The target is the flagellar protein FliJ from Desulfuribacillus: MKPFQYQYQKILDLKSKEVDYAKAEYAKSLKELENAELLLQKYKAEEETIQRELASNTSSSTHKICNYYQYFMKLKNMKENQTLQVQEKEKLMSTKQKELTLAFKEEKKWMKLKELQESEYNAEQTKNEQNTLDEISIQRFLMKKKL

The starting minibinder is: MSERERRILELLARISKDQREAEDELRELKASRDAGSARARRAIDDLRTSIRFFSELKKVLRAELREVRA

Folding the sequences together gives this model.
């Protein structure tokens, strides 16, 4: 009685390793995008803070206004640069997602073939076991008949 | 014209230039075929934020200019 051995198991194992690699790459790209988005949100929050400070300040010198203007322009520049970074990380994530989908698809093909062959093997084993039991029963019947 | 008045007018001119550039960019972006995309909508919001901020800065500066001229 032999356990089922899948002739393409080595290929399936390779495809599973490719899925694991693609999962890790996709997870890394998601973390990088999340971090880039958090930094962008930080700049937006700072921008909102200086707008509220300006709106609530009824007594402002030209020097103070110049400082608000300069800081806002700095934040605006940092936001623009970070927006480009977010776009780059979104692109990378999209690429890694596509690679993961393809790797899953390839692994699934080999898994389905394995499932089919295992089912056929089990059915053949059940048939062989029944044939053996039938032969034993026939032999026992024939021996009793001689008596 | 006082040094203070000169500085206010110079800052007003600088902010007005930046505001006009932002308004022109906003107009172009709204007219583009991509105007409905998530990327374009974020850029439109950023431009609107800048324009409001420049308008508030100019409002305070104009009030200060009135005081200097009184």
């Amino acid at each position: 009685m032999k356990p089922f051995q899948y002739q393409y198991q080595k290929i399936l194992d390779l495809k599973s390793k490719e899925v694991d690699y693609a999962k890790a790459e996709y997870a890394k790209s998601l973390k990088e995008l999340e971090n880039a988005e958090l930094l962008l949100q930080k700049y937006k929050a700072e921008e909102e803070t200086i707008q509220r400070e300006l709106a609530s300040n009824t007594s402002s010198s030209t020097h103070k206004i110049c400082n608000y203007y300069q800081y806002f322009m700095k934040l605006k520049n940092m936001k623009e640069n970070q927006t480009l970074q977010v776009q780059e990380k979104e692109k990378l994530m999209s690429t890694k997602q596509k690679e993961l989908t393809l790797a899953f698809k390839e692994e699934k093909k080999w898994m389905k073939l394995k499932e089919l062959q295992e089912s056929e093997y089990n059915a053949e084993q059940t048939k062989n076991e029944q044939n053996t039991l039938d032969e034993i029963s026939i032999q026992r019947f024939l021996m009793k008949k001689k008596l | 014209m006082s040094e203070r008045e000169r500085r206010i007018l110079e800052l007003l001119a600088r902010i007005s230039k930046d505001q006009r550039e932002a308004e022109d960019e906003l107009r172009e972006l709204k007219a583009s075929r991509d105007a409905g995309s998530a990327r374009a909508r974020r850029a439109i919001d950023d431009l609107r934020t800048s324009i409001r901020f420049f308008s508030e800065l100019k409002k305070v500066l104009r009030a200060e200019l009135r005081e200097v001229r009184a």

All structures and binding outcomes here are predicted by computer, and none comes from an experiment.

Q: What does T49R, in the binder's second helix, do?

A: The candidate ties with the starting design in silico. Threonine makes a hydrogen bond involving the backbone with the target's Q51, whereas arginine only grazes that residue. The bond seems dispensable, and T49 stays.

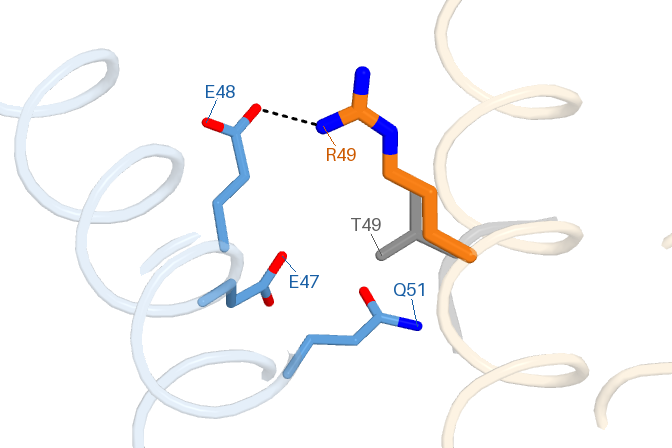
T49R beside target E47, E48 and Q51, with the old side chain gray, the new one orange and the target's residues blue. The close-ups each come from a single predicted structure, whose polar contacts are dashed; the discussion ignores those that don't recur across predictions.

Q: What about F53I, one turn along?

A: This candidate outperforms the parent in silico and replaces it. Phenylalanine lies against the target's I50, Q51, L54, Y68 and F72. Isoleucine keeps only I50, Q51 and F72, and the binder's T49 loses its hydrogen bond. Fewer contacts can thus be better, perhaps because a compact hydrophobic side chain lets the helix sit more comfortably.

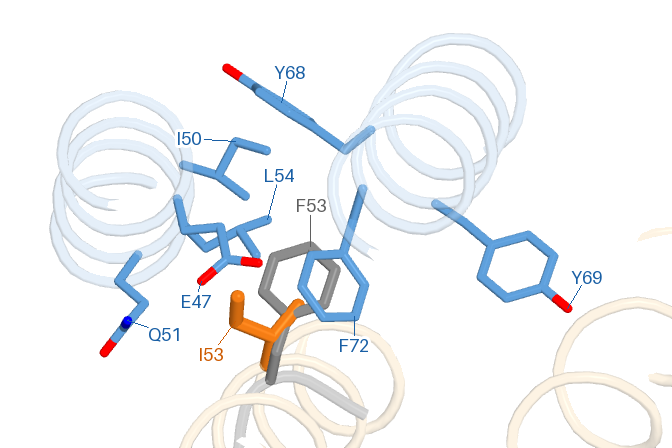
F53I among target I50, Q51, L54, Y68 and F72.

Q: How does E56I fare in the same helix?

A: It makes no difference in silico. Glutamate and isoleucine both rest on the target's L54, so removing the charge brings no new partner. The parent stands.

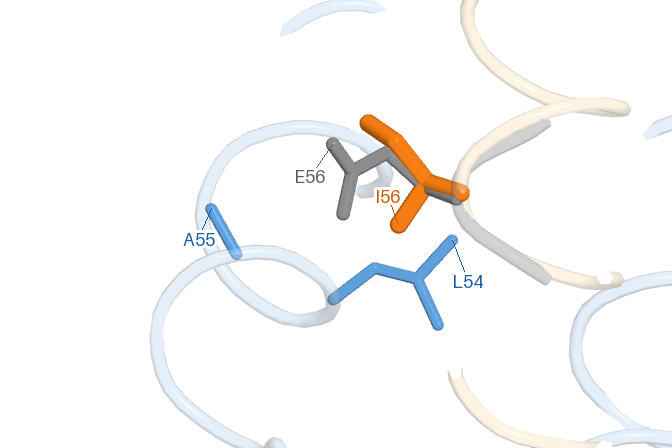
E56I with target L54 and A55.

Q: And R39M, R42K and L61M together, all in the second helix?

A: The candidate underperforms badly in silico and is dropped. In the parent, R39 brushes the target's Q87, R42 has no lasting partner, and L61 sits against the target's I65. The candidate cannot be placed reliably on the target, so its contacts are unknown. Disturbed packing at 61 is a possible cause, but no mutation is tested alone.

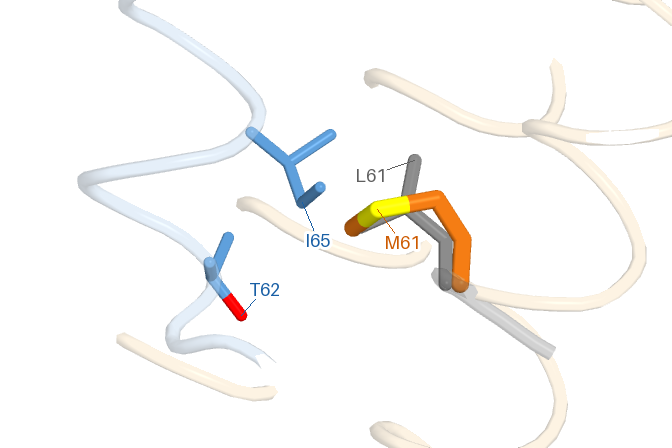
L61M, overlaid on the parent's pose, near target T62 and I65.

Q: What happens with E56L and K59R?

A: In silico the pair outperforms the parent, and both mutations carry forward. Where glutamate meets only the target's L54, leucine covers Q51, L54 and A55. R59 skims the target's A55, where lysine has no regular contact, and the binder's V60 gains the target's S59. Leucine's shape may suit this patch better than isoleucine's, though the two mutations cannot be separated here.

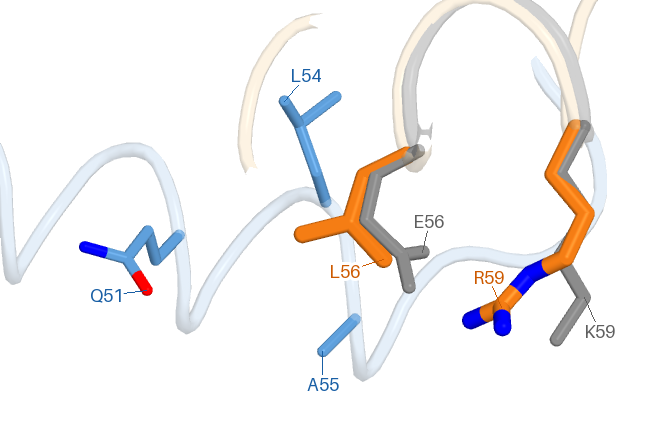
E56L and K59R with target Q51, L54 and A55.

Q: What of R14Q and D18E in the first helix, with E64M in the second?

A: The result is a draw in silico, leaving the parent in place. The hydrogen bond to the target's Y69 passes from D18 to Q14, while E18 leans on the target's M73. M64 settles against the target's S60, S61 and T62, which glutamate hardly reaches. On the binder, R7 and E67 gain contacts while I8 and V60 lose some, so the changes may cancel.

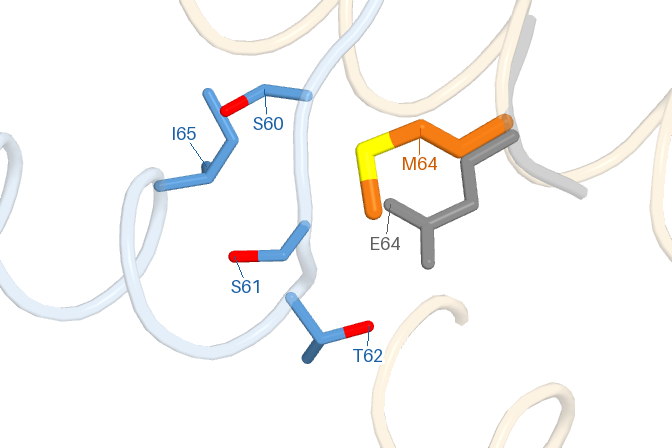
E64M near target S60, S61, T62 and I65.

Q: How do the neighbouring mutations T49N and S50R compare?

A: They match the parent in silico and are not kept. N49 gives up threonine's contact with the target's E47 and just grazes Q51. R50 retains serine's contact with the target's F72 and forms a salt bridge with E80, but also approaches the positive K76. Attraction and repulsion plausibly offset each other.

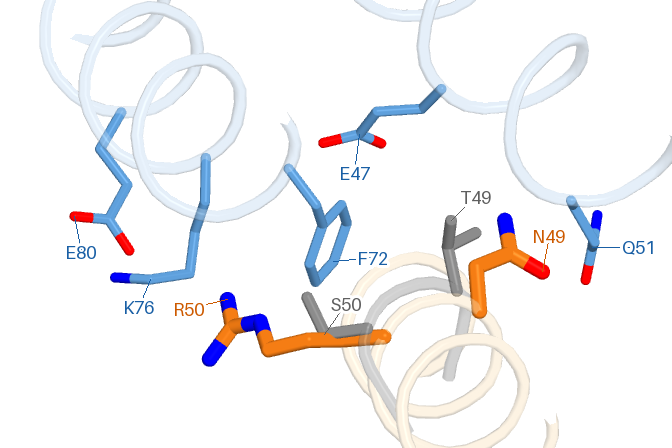
T49N and S50R with target E47, Q51, F72, K76 and E80.

Q: What do E64Q and E67D do near the binder's C-terminus?

A: Nothing shifts in silico, and the parent remains. Glutamine turns a faint contact into hydrogen bonds with the target's S60 and T62, while neither acid at 67 finds a stable partner. The binder's V60 trades the target's S59 and S60 for T58. Extra hydrogen bonds need not improve predicted binding.

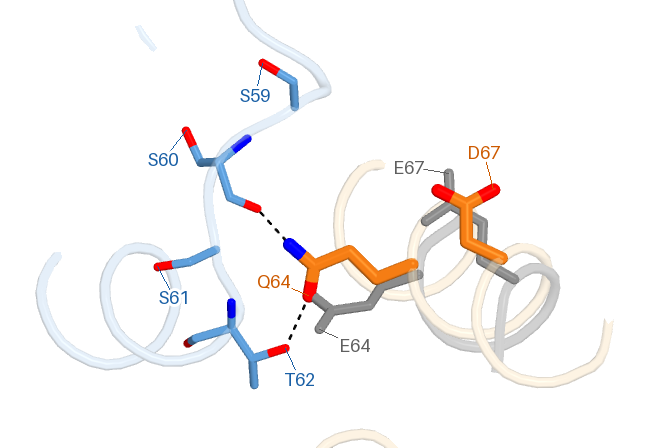
E64Q and E67D beside target S59, S60, S61 and T62.

Q: And E64R with E67L, at the same positions?

A: This pair is level with the parent in silico and is set aside. R64, like glutamate, only skims the target around S60 to T62, and L67 stays unengaged. The binder's V60 loses the target's S59 and S60 at no evident cost.

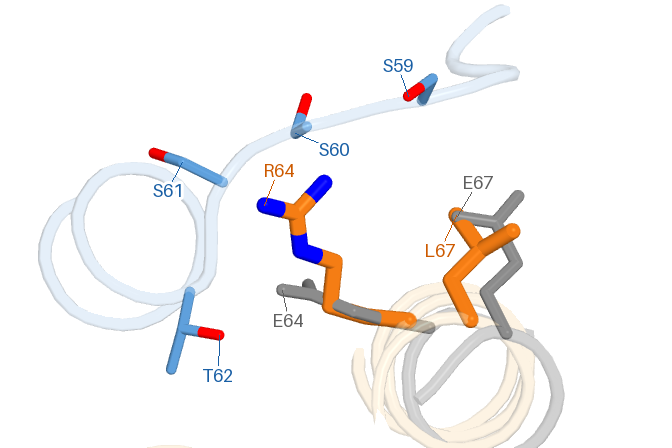
E64R and E67L beside target S59, S60, S61 and T62.

Q: What follows from R7Q in the first helix and the reversion R59K?

A: Performance in silico holds steady, so the parent is retained. Neither residue at 7 engages the target, and lysine at 59 loses arginine's light touch on the target's A55. This suggests that L56 supplies most of the earlier gain from E56L and K59R.

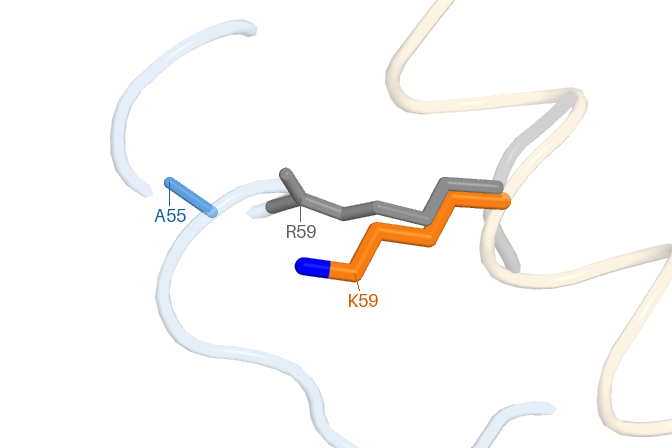
R59K near target A55.

Q: What about G36D in the binder's loop, with S50A and F54M in the second helix?

A: The candidate underperforms in silico and is discarded. Position 36 stays clear of the target, and A50 keeps the target's F72 while adding K76. The binder's F54 nestles against the target's Y69, F72 and M73, but methionine scarcely reaches F72, and the binder's L11 also loses Y69. Loss of the aromatic ring is the likeliest cause, though it is not isolated.

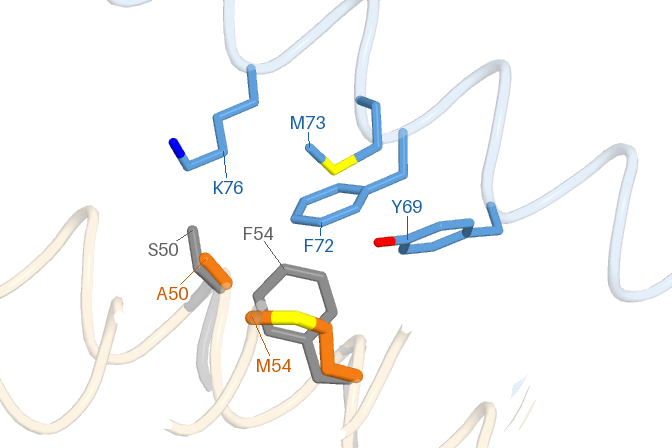
S50A and F54M with target Y69, F72, M73 and K76.

Q: How does R4E in the first helix fare with V60L and E64R?

A: The trio outperforms the parent in silico and becomes the new one. Unlike the unengaged R4, E4 touches and hydrogen-bonds to the target's T62. Valine at 60 meets the target's S59, S60 and I65, while leucine extends along the loop to N57, T58 and S59 and keeps I65. Position 64 remains marginal. Since E64R brings no gain in its earlier pairing, E4 and L60 are the more probable contributors.

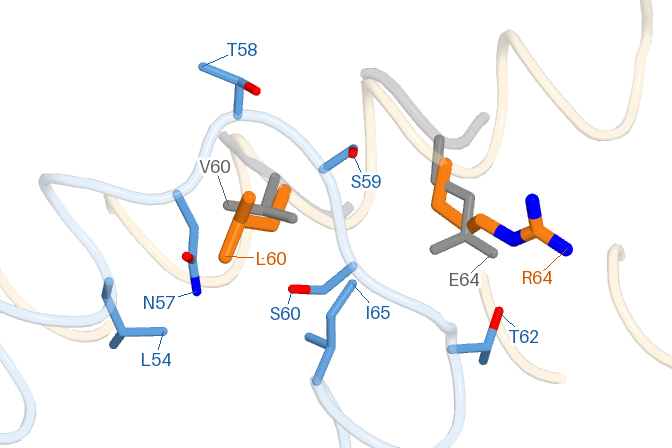
V60L and E64R with target N57, T58, S59, S60, T62 and I65.

Q: What do R14E and S50E do, one on each helix?

A: They leave the in silico outcome unchanged and are not adopted. E14 adds a hydrogen bond to arginine's contact with the target's Y69. E50 keeps the target's F72 and reaches K76, but lies near the negative E80, which may offset any benefit.

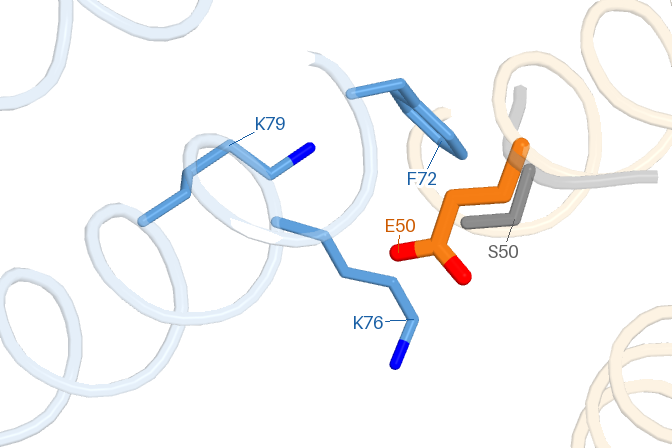
S50E with target F72, K76 and K79.

Q: And S50E paired with A38P, early in the second helix?

A: Candidate and parent finish even in silico, so the parent stays. Neither alanine nor proline at 38 holds a target contact. E50 now forms a salt bridge with the target's K76, while the binder's I53 loses the target's I50.

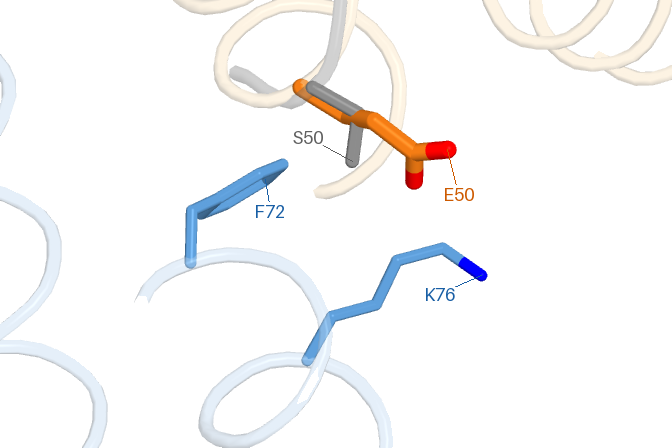
S50E with target F72 and K76.

Q: What does S50E do alone?

A: It is neutral in silico, and serine stays. Glutamate again lies against the target's F72 and K76, close to E80, and the binder's I53 again loses the target's I50. With both charges nearby on the target, neither charge at 50 seems to offer a net advantage.

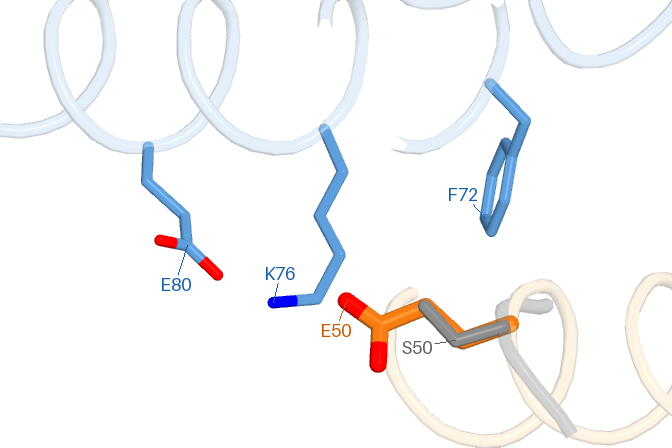
S50E with target F72, K76 and E80.

Q: What happens with I53E and L56M?

A: The pair underperforms in silico and is rejected. M56 preserves leucine's contacts with the target's L54 and A55. E53 hydrogen-bonds to the target's Q51 and keeps F72, but loses I50 and comes near the negative E47. A charge in this largely hydrophobic site is the probable cause, although neither mutation is tested alone.

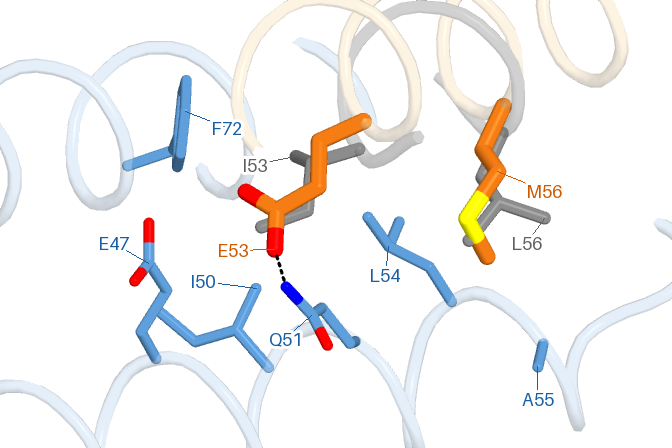
I53E and L56M among target E47, I50, Q51, L54, A55 and F72.

The best design carries R4E, F53I, E56L, K59R, V60L and E64R. It far outperforms the start in silico, with a confidently predicted interface: MSEEERRILELLARISKDQREAEDELRELKASRDAGSARARRAIDDLRTSIRIFSLLKRLLRARLREVRA

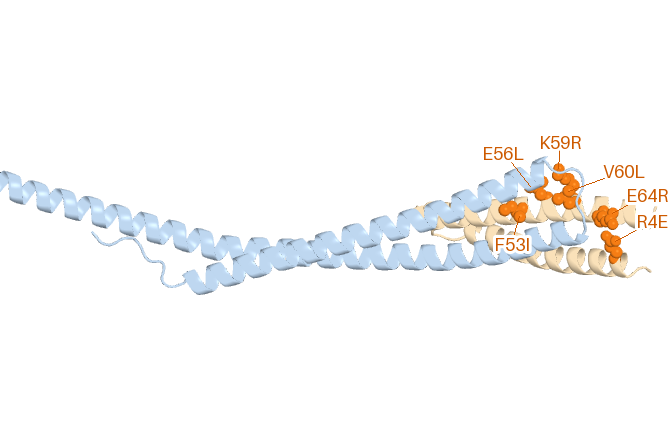
The final complex, with the target pale blue, the binder pale orange and the side chains that differ from the start as orange spheres.

For this target, the predictions favor a hydrophobic face on the binder's second helix. That means compact isoleucine at 53 against the target's I50 and F72, and an aromatic ring at 54 against its Y69, F72 and M73. Leucines at 56, 57, 60 and 61 cover the target's L54, its N57 to S59 loop, I65 and Y68. Around this core, the modelled polar contacts join binder E4 to target T62, binder D18 to target Y69, binder D46 to target K79, and binder R59 to the backbone of target L54 and N57. Binder positions 14, 49, 50, 64 and 67 tolerate change without a predicted gain. The predictions argue against an acid at 53, losing the ring at 54, and combining R39M, R42K and L61M, though each warning rests on a candidate with several mutations.